An isoleucine on a surface helix lies at the heart of this site on the C4-dicarboxylate ABC transporter substrate-binding protein from Gammaproteobacteria. Around it is a hydrophobic patch edged with charged residues and loops, which a 75-residue helical minibinder covers. All structures and binding effects described here are computed, and only experiments could confirm them.

Target sequence: MFKRNLMLALACLLPLSVSAANYSIGTGGQSGIYYPFGGALAKVWSEHVPEVNAKAEVTAASVENTIKVVRGDMIAGIAMGNVVLDAYNGQGKFPSKMPVKTLFALYPNLVHTLTLEKSGINSLADLKGKRVSLGAPGSGTAVTSAALLESIGIDVEKDIKAVYLNYSETTNALANGQVDAGFIVGGQGVGAVTQVALTHKIKVLSISDAESQAFVTANPAYSSYDIPADVYNNVGEVSTLSVWNVLVVNANMDDDMAYNLTKAAYENMGDIRKVVKMAEMTTPQNASRLQGVPLHPGAKKYLDSVSK

Starting binder: MKKTKKEKKEELKLFFKASDEFFKAIRKYTDDEERSMRLFGILYKKYKEYIKENPDNKDPEEFLKLVAKDVFENN

Here is the predicted structure of the unmutated complex.
């Protein structure tokens, strides 16, 4: 009688198992920001969303992540906003419209147009006839800087003396007087710009409202962004262009799943910020920074619940 | 040059099959996101030409044996 009653009581105490499914978050290379961001996000989801056991996966980043999300191979992917917009519209590298939505924007990539303070260069138009680093060959900096100059009527093959240098080569060439200006597309406080600002008097050129509008018209995944004063040593506020990295999901993701994933991320963003400083930009106020691609209805439901 | 719904569906199927092999190869070569996007675009454009010329063998792995070294070294 006692052993039978203990066995019944023990059976009643056995937890009903809720089987978590295994999911992957598409990120990038191990040395990039996507991987630790995705890893911290995976940990938050695994800890706070009972049906989810997530891990970060090393990938070739935005295009691969978007494709794998569309195929259902990954629950989510980190991708540049311009890639997700192309997928949504069936443009660029995508043969047709893809069923994608976003949960929220993460952090921006910012256009930095660098010159020495003494250069006499005060605008993008002043780059005509100058020696200009456009960024590393095949890089997003090179694509973006060329597109920006083209959008304001500067032919990079005819109107400037273009060179193609990586971040550190660009700032070294600028410091050594080998180029007059250089482009770096990277996060706020990117190391190469921070470092050269500490050792040299630099200017980060602002992009006028007219120049921004011209570029955004042709590149609608971009938007205006103001870099605060003193992010870089002795550099004032800079009006520039941004393209946001976003968390892309399959448009057909269950609404409750999208709500729960979004809620868990924002309510535990402090844990993500401990791993990746850029997550300080991952706020409900910034969630809709990628225009032209809808938020998933479940994510929008959460975001509406925490906004005015 | 209009494509039918069937032709668009077949193109998408080939796009997905090729993407697995192309990103596997790209990931071994570079972890730079922008370069990865450029290389994928170049490979897929060349692959579309390849499958037109090779209607009986659309294997993306065989395609990569032919072009990957040149594409990765020159882009």
């Amino acid at each position: 009688m006692f052993k039978r009653n203990l066995m019944l009581a023990l059976a009643c105490l056995l937890p009903l198992s809720v089987s978590a499914a295994n999911y992957s978050i598409g990120t990038g290379g191990q040395s990039g920001i996507y991987y630790p961001f995705g890893g911290a996000l995976a940990k938050v989801w695994s800890e706070h969303v009972p049906e989810v056991n997530a891990k970060a996966e090393v990938t070739a980043a935005s295009v691969e992540n978007t494709i794998k999300v569309v195929r259902g191979d990954m629950i989510a992917g980190i991708a540049m906003g311009n890639v997700v917009l192309d997928a949504y519209n069936g443009q660029g590298k995508f043969p047709s419209k893809m069923p994608v939505k976003t949960l929220f924007a993460l952090y921006p990539n910012l256009v930095h147009t660098l010159t020495l303070e003494k250069s006499g260069i005060n605008s993008l138009a002043d780059l005509k006839g100058k020696r200009v680093s456009l960024g590393a060959p095949g890089s997003g900096t090179a694509v973006t800087s060329a597109a920006l100059l083209e959008s304001i009527g500067i032919d990079v093959e005819k109107d400037i003396k273009a060179v193609y240098l990586n971040y550190s080569e660009t700032t070294n060439a600028l410091a050594n007087g080998q180029v007059d200006a250089g482009f770096i597309v990277g996060g706020q406080g990117v190391g190469a710009v921070t470092q050269v600002a500490l050792t040299h008097k630099i200017k980060v050129l602002s992009i006028s409202d007219a120049e921004s509008q011209a570029f955004v018209t042709a590149n609608p995944a971009y938007s205006s962004y103001d870099i605060p004063a003193d992010v870089y040593n002795n550099v004032g506020e800079v009006s520039t262009l941004s393209v946001w990295n976003v968390l892309v999901v399959n448009a057909n993701m269950d609404d409750d799943m999208a709500y729960n994933l979004t809620k868990a991320a924002y309510e535990n963003m402090g844990d993500i910020r401990k791993v990746v400083k850029m997550a300080e930009m991952t706020t409900p106020q910034n969630a809709s920074r990628l225009q032209g691609v809808p938020l998933h209805p479940g994510a929008k439901k959460y975001l509406d619940s925490v906004s005015k | 040059m209009k494509k039918t719904k069937k032709e668009k569906k077949e193109e998408l199927k080939l796009f997905f099959k090729a993407s697995d092999e192309f990103f596997k190869a790209i990931r071994k070569y570079t972890d730079d996101e922008e370069r990865s996007m450029r290389l994928f675009g170049i490979l897929y454009k060349k692959y579309k030409e390849y499958i037109k010329e090779n209607p009986d063998n659309k294997d993306p792995e065989e395609f990569l044996k032919l072009v990957a070294k040149d594409v990765f070294e020159n882009n």

That isoleucine, target I67, meets F15, F16 and S19 of the binder's first helix. Further along this helix, D20 and R27 form salt bridges with target R71 and E64. A loop carrying D31 leads into the binder's second helix, where M37 and F40 rest against target V63.

## Candidate 1: F23V

Once F23V is introduced, the predicted interaction with the target weakens. F23, in the first helix, lies against target A60, V63 and E64. Valine may be too short to span that surface, but the variant cannot be placed reliably, so its contacts are unknown. The starting design is kept.

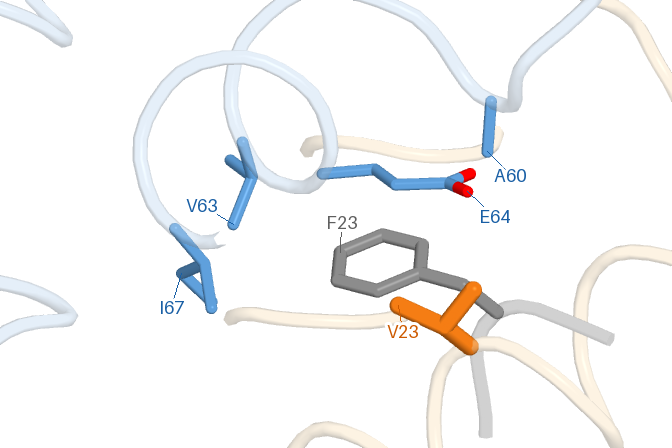
F23V is shown with the old side chain in gray, the new one in orange, and target A60, V63, E64 and I67 in blue. Throughout, dashed lines are the polar contacts of just the one model drawn; the text counts only contacts that most of the models share.

## Candidate 2: F23H/M37V

The F23H/M37V variant gains a great deal of predicted affinity. Histidine keeps a flat ring against target A60, V63 and E64, and its polarity may suit the neighboring glutamate. In the second helix, V37 retains target V63 and trades V83 for S62 and K93. Binder R27 also reaches target A60, while some contacts disappear, including a hydrogen bond from binder E33 to target S62. Neither replacement can be credited alone, and both are carried forward.

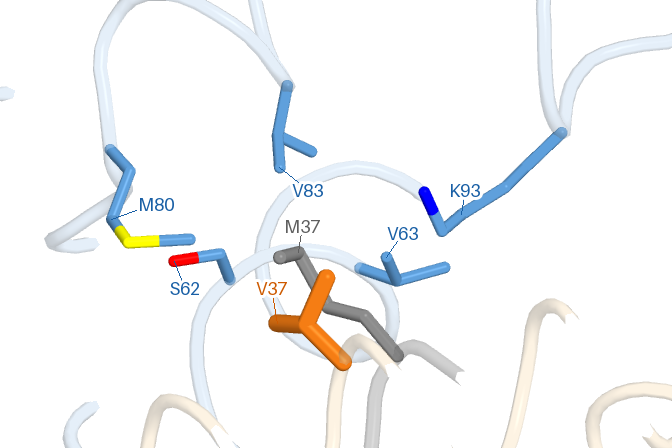
M37V is shown with target S62, V63, M80, V83 and K93.

## Candidate 3: F16Y/R38K

Predicted affinity for the F16Y/R38K variant stays about the same. Tyrosine meets target I67 and R71 just as phenylalanine does. In the second helix, lysine still touches target G138 but lacks arginine's hydrogen bond to its backbone. This conservative pair appears tolerated, though it is not adopted.

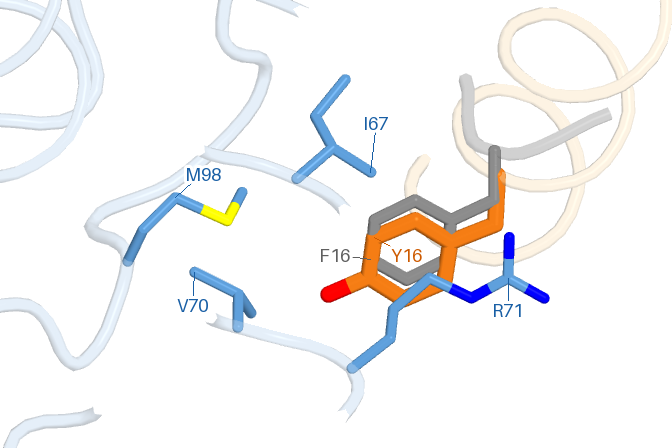
F16Y is shown beside target I67, V70, R71 and M98.

## Candidate 4: D31L/S36G

With D31L/S36G, the modelled complex seems much more loosely bound. In the binder's loop, a hydrogen bond to target S31 gives way to leucine contacts with G29 and V58. In the second helix, glycine loses serine's contact with target A60 and may also make the helix less stable. Either replacement could be responsible, and both are dropped.

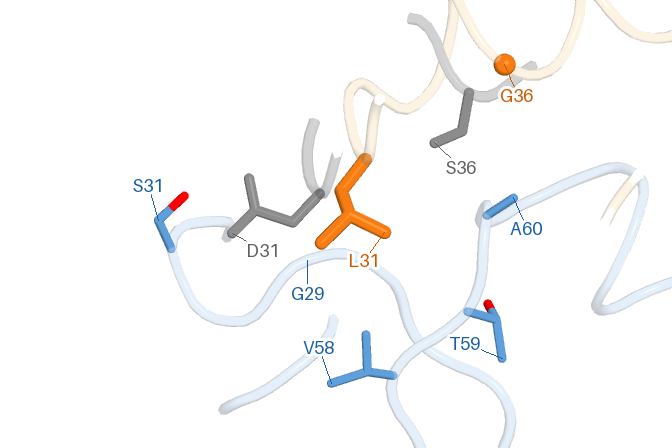
D31L and S36G appear with target G29, S31, V58, T59 and A60.

## Candidate 5: D20E/E34N

Once D20E/E34N is introduced, the computed interaction weakens sharply. In the best design so far, D20 pairs with target R71, while E34 only grazes target M80, N109, G140 and T141. A longer acid might distort the salt bridge, or the lost charge at position 34 might matter. Without a dependable model of the complex, the cause remains open. The pair is discarded.

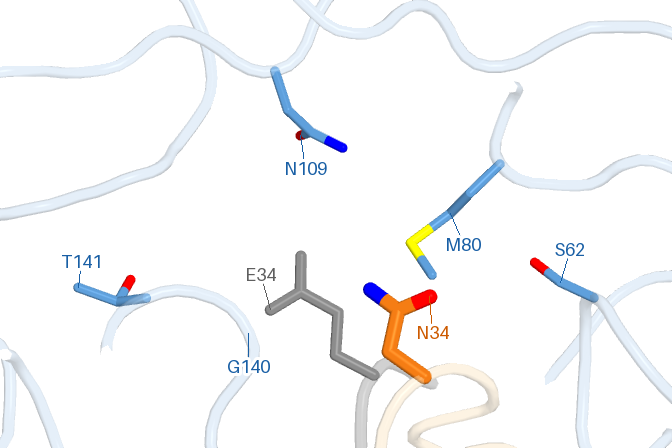
E34N, laid onto the earlier design's pose, is shown with target S62, M80, N109, G140 and T141.

## Candidate 6: R27L

The R27L variant loses a great deal of predicted affinity. R27 lies along target T59 and A60 and forms a salt bridge with E64, although the positive K68 is also close. Leucine cannot make that ion pair, which plausibly explains the loss, but the variant's placement is too uncertain to show its contacts. Arginine stays.

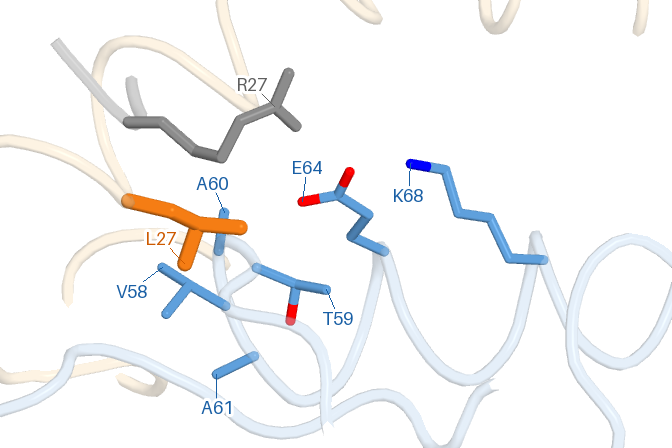
R27L, laid onto the earlier design's pose, appears near target T59, A60, E64 and K68.

## Candidate 7: E33D

Predicted affinity for the E33D variant goes up. In the second helix, E33 touches target G28, Y34 and A61 without hydrogen bonding to them. Aspartate forms hydrogen bonds with target Y34 and with both the side chain and backbone of S62, and it fits against A61 and M80. Binder F16 also regains contact with target V70.

Because the charge is unchanged, the likely explanation is geometry: one fewer methylene seems to put the carboxylate where the target's donors can reach it. E33D joins F23H/M37V in the best design so far.

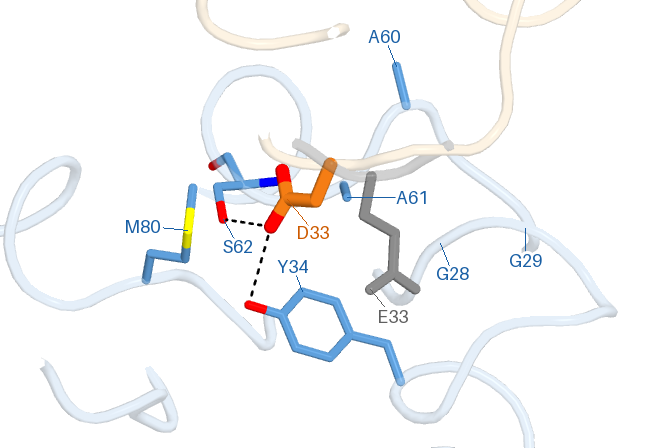
E33D is shown among target residues including G28, Y34, A61, S62 and M80.

## Candidate 8: N74K

With N74K, the modelled complex seems about as tightly bound. Position 74 belongs to the binder's third helix, and neither side chain makes lasting contact with the target. The added positive charge apparently finds no partner, and it is not kept.

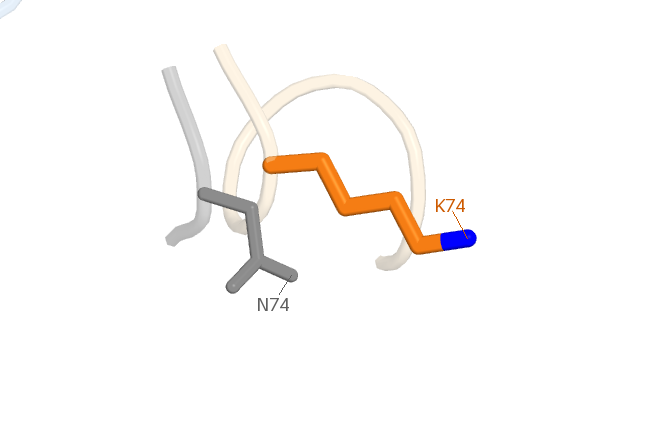
N74K is shown with no target residue close enough to draw.

## Candidate 9: E21V

Once E21V is introduced, the predicted interaction is essentially unaltered. Position 21 directly follows the salt-bridging D20, yet neither glutamate nor valine engages the target. A helix turns about 100 degrees per residue, so neighbors in sequence can face quite different surroundings. E21 is retained.

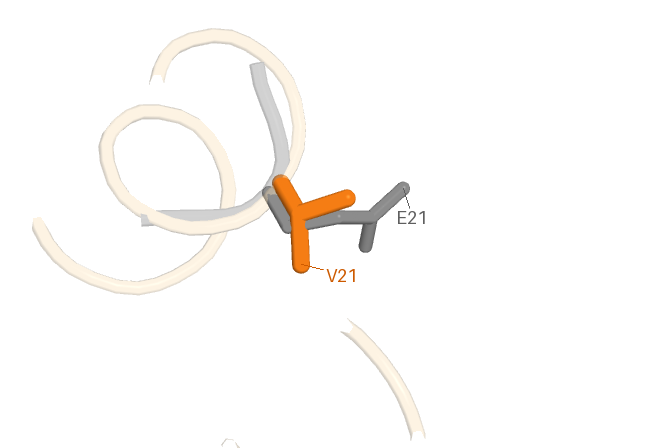
E21V appears without target residues, as none lies near enough.

## Candidate 10: D70E/N74K

The D70E/N74K variant roughly keeps its predicted affinity. Both positions lie in the third helix and have no persistent target contact before or after replacement, which probably explains the indifference. Neither change is carried forward.

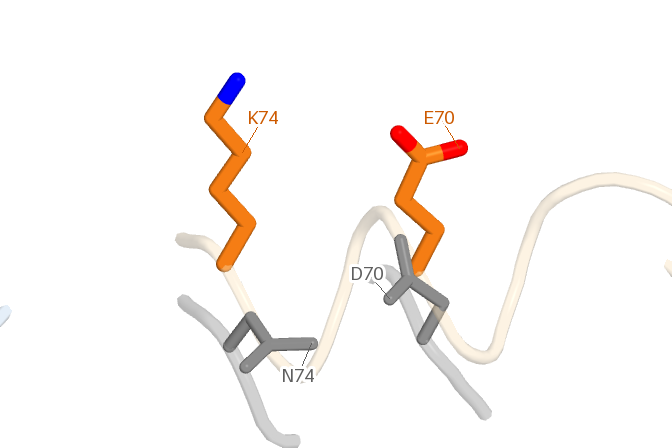
D70E and N74K are shown with no target residue in drawing range.

## Candidate 11: F16V

Predicted affinity for the F16V variant goes down steeply. The F16 ring spans target I67, V70 and R71, whereas valine reaches only R71. A new contact between binder D31 and target G29 evidently does not compensate. The likely cost is uncovering the hydrophobic patch, perhaps compounded by valine's lower preference for helices. Phenylalanine stays.

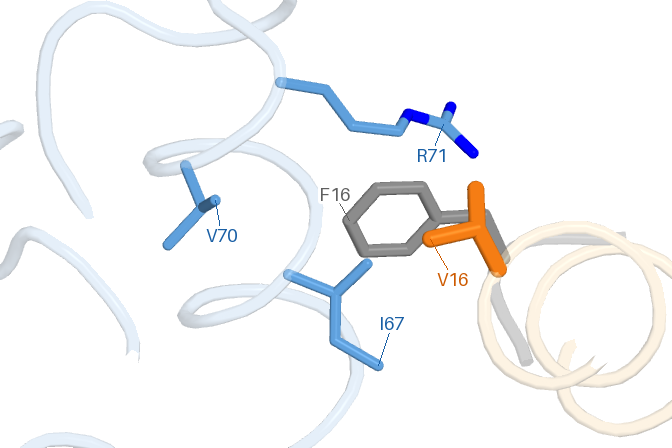
F16V is shown facing target I67, V70 and R71.

## Candidate 12: F15W/R38Q

With F15W/R38Q, the modelled complex seems more loosely bound. Tryptophan keeps the contacts of F15 with target I67, F94 and P95 and adds M98, but binder E11 and L12 lose their hold on P95 and M98, respectively. Position 38 only brushes the target with either side chain.

Binder F16 gains a backbone hydrogen bond to target R71, and binder Y44 meets target K93, apparently without offsetting the losses. This candidate alone cannot separate the two replacements, and neither is kept.

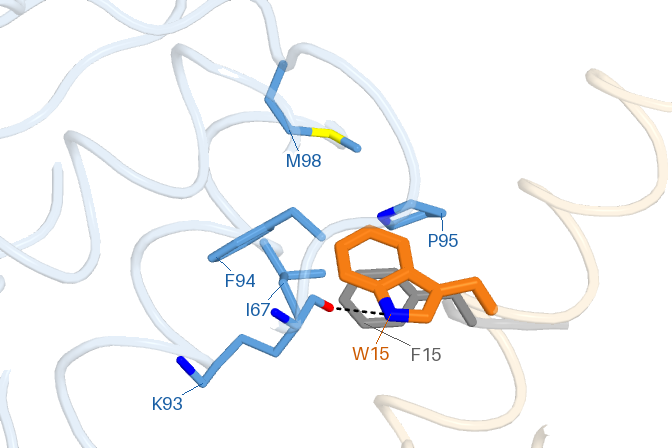
F15W is shown with target I67, K93, F94, P95 and M98.

## Candidate 13: K6E/R27L

Once K6E/R27L is introduced, the predicted interaction weakens. Position 6, early in the first helix, has no stable target contact with either charge. L27 lies against target V58, T59 and A60, but the salt bridge to E64 is gone. Since R27L alone also lowers predicted affinity in candidate 6, it is the likelier cause. The pair is set aside.

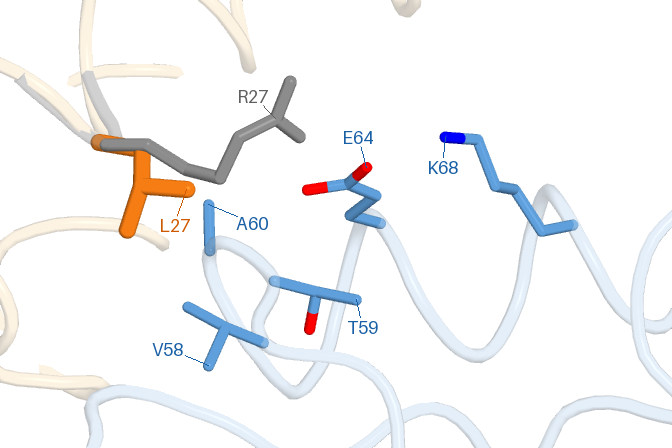
R27L appears beside target V58, T59, A60, E64 and K68.

## Candidate 14: F15W

The F15W variant loses predicted affinity. Tryptophan again reaches target M98, and here it also donates a hydrogen bond to the backbone of K93. Once more, binder E11 and L12 lose contact with target P95 and M98. F15W is therefore sufficient for a loss without R38Q, perhaps because the larger ring pushes the preceding helical turn away from the target. F15 is retained.

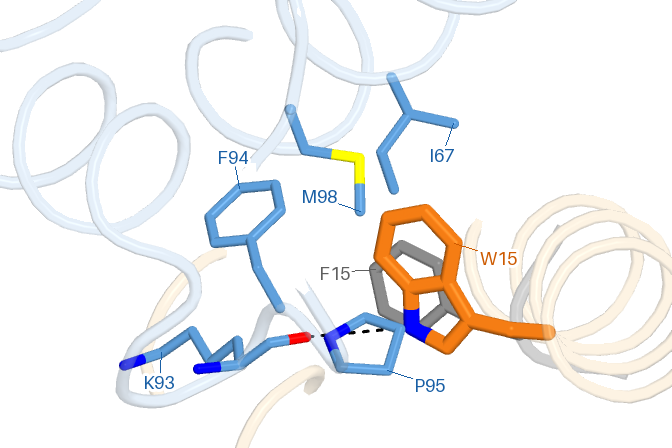
F15W is shown next to target I67, K93, F94, P95 and M98.

## Candidate 15: D70E

Predicted affinity for the D70E variant stays about the same. Neither acid engages the target from this third-helix position, in agreement with candidate 10. The best design so far is unchanged.

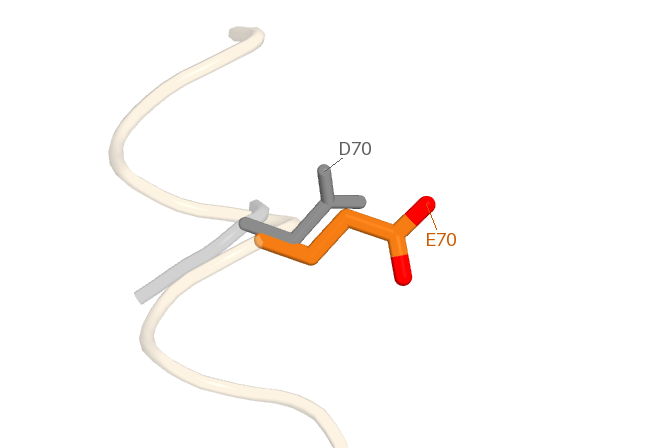
D70E is shown with no target residue near enough to include.

## Candidate 16: R27E

With R27E, the modelled complex seems more loosely bound. Glutamate keeps target T59 and trades A60 for V58, but it puts a negative charge beside E64, arginine's former partner. Removing the like-charge pairing with target K68 apparently does not repay the lost salt bridge and new repulsion. Arginine stays.

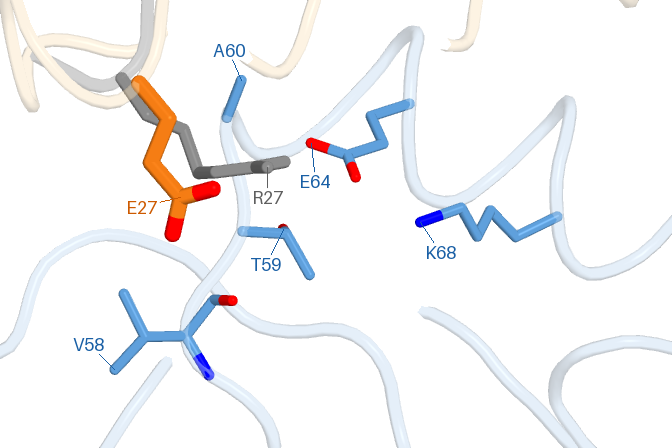
R27E is shown with target V58, T59, A60, E64 and K68.

## What the target wants from a binder

The best design overall is candidate 7, which carries F23H/E33D/M37V. It is predicted to bind far better than the starting design, and its interface is modelled with confidence.

Final binder: MKKTKKEKKEELKLFFKASDEFHKAIRKYTDDDERSVRLFGILYKKYKEYIKENPDNKDPEEFLKLVAKDVFENN

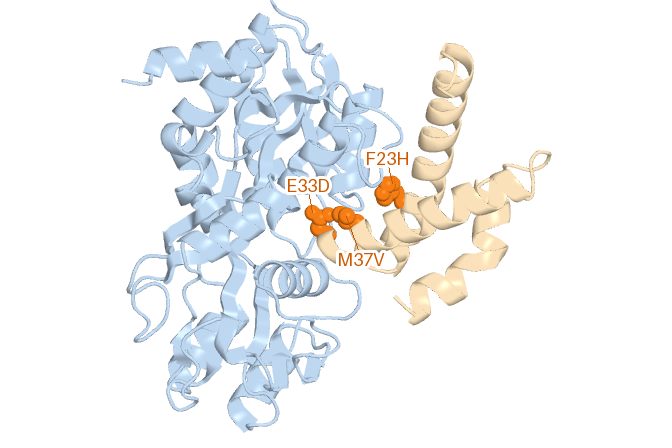
The whole final complex shows the target in pale blue and the binder in pale orange, with side chains that differ from the start as orange spheres.

The predictions favor a hydrophobic center around target I67 and V63, covered by binder F15, F16, S19, V37 and F40. Size matters here. Position 15 prefers phenylalanine to tryptophan, whose extra contacts come with losses for its neighbors. Position 16 appears to need an aromatic ring, with tyrosine tolerated alongside R38K and valine strongly disfavored. Position 23 also does better with a ring than with valine, and histidine there is favored together with V37, although their separate contributions are unknown.

Around this center, the predictions favor well-placed polar groups: arginine at 27 to pair with target E64, and the short acid aspartate at 33 to accept hydrogen bonds from target Y34 and S62. Leucine and glutamate at 27 are best avoided. Keeping binder D20 opposite target R71 and binder D31 opposite target S31, along with binder E34 and S36, is prudent, though the evidence comes only from paired replacements. The changes tried at binder positions 21, 70 and 74, away from the interface, leave predicted binding about the same.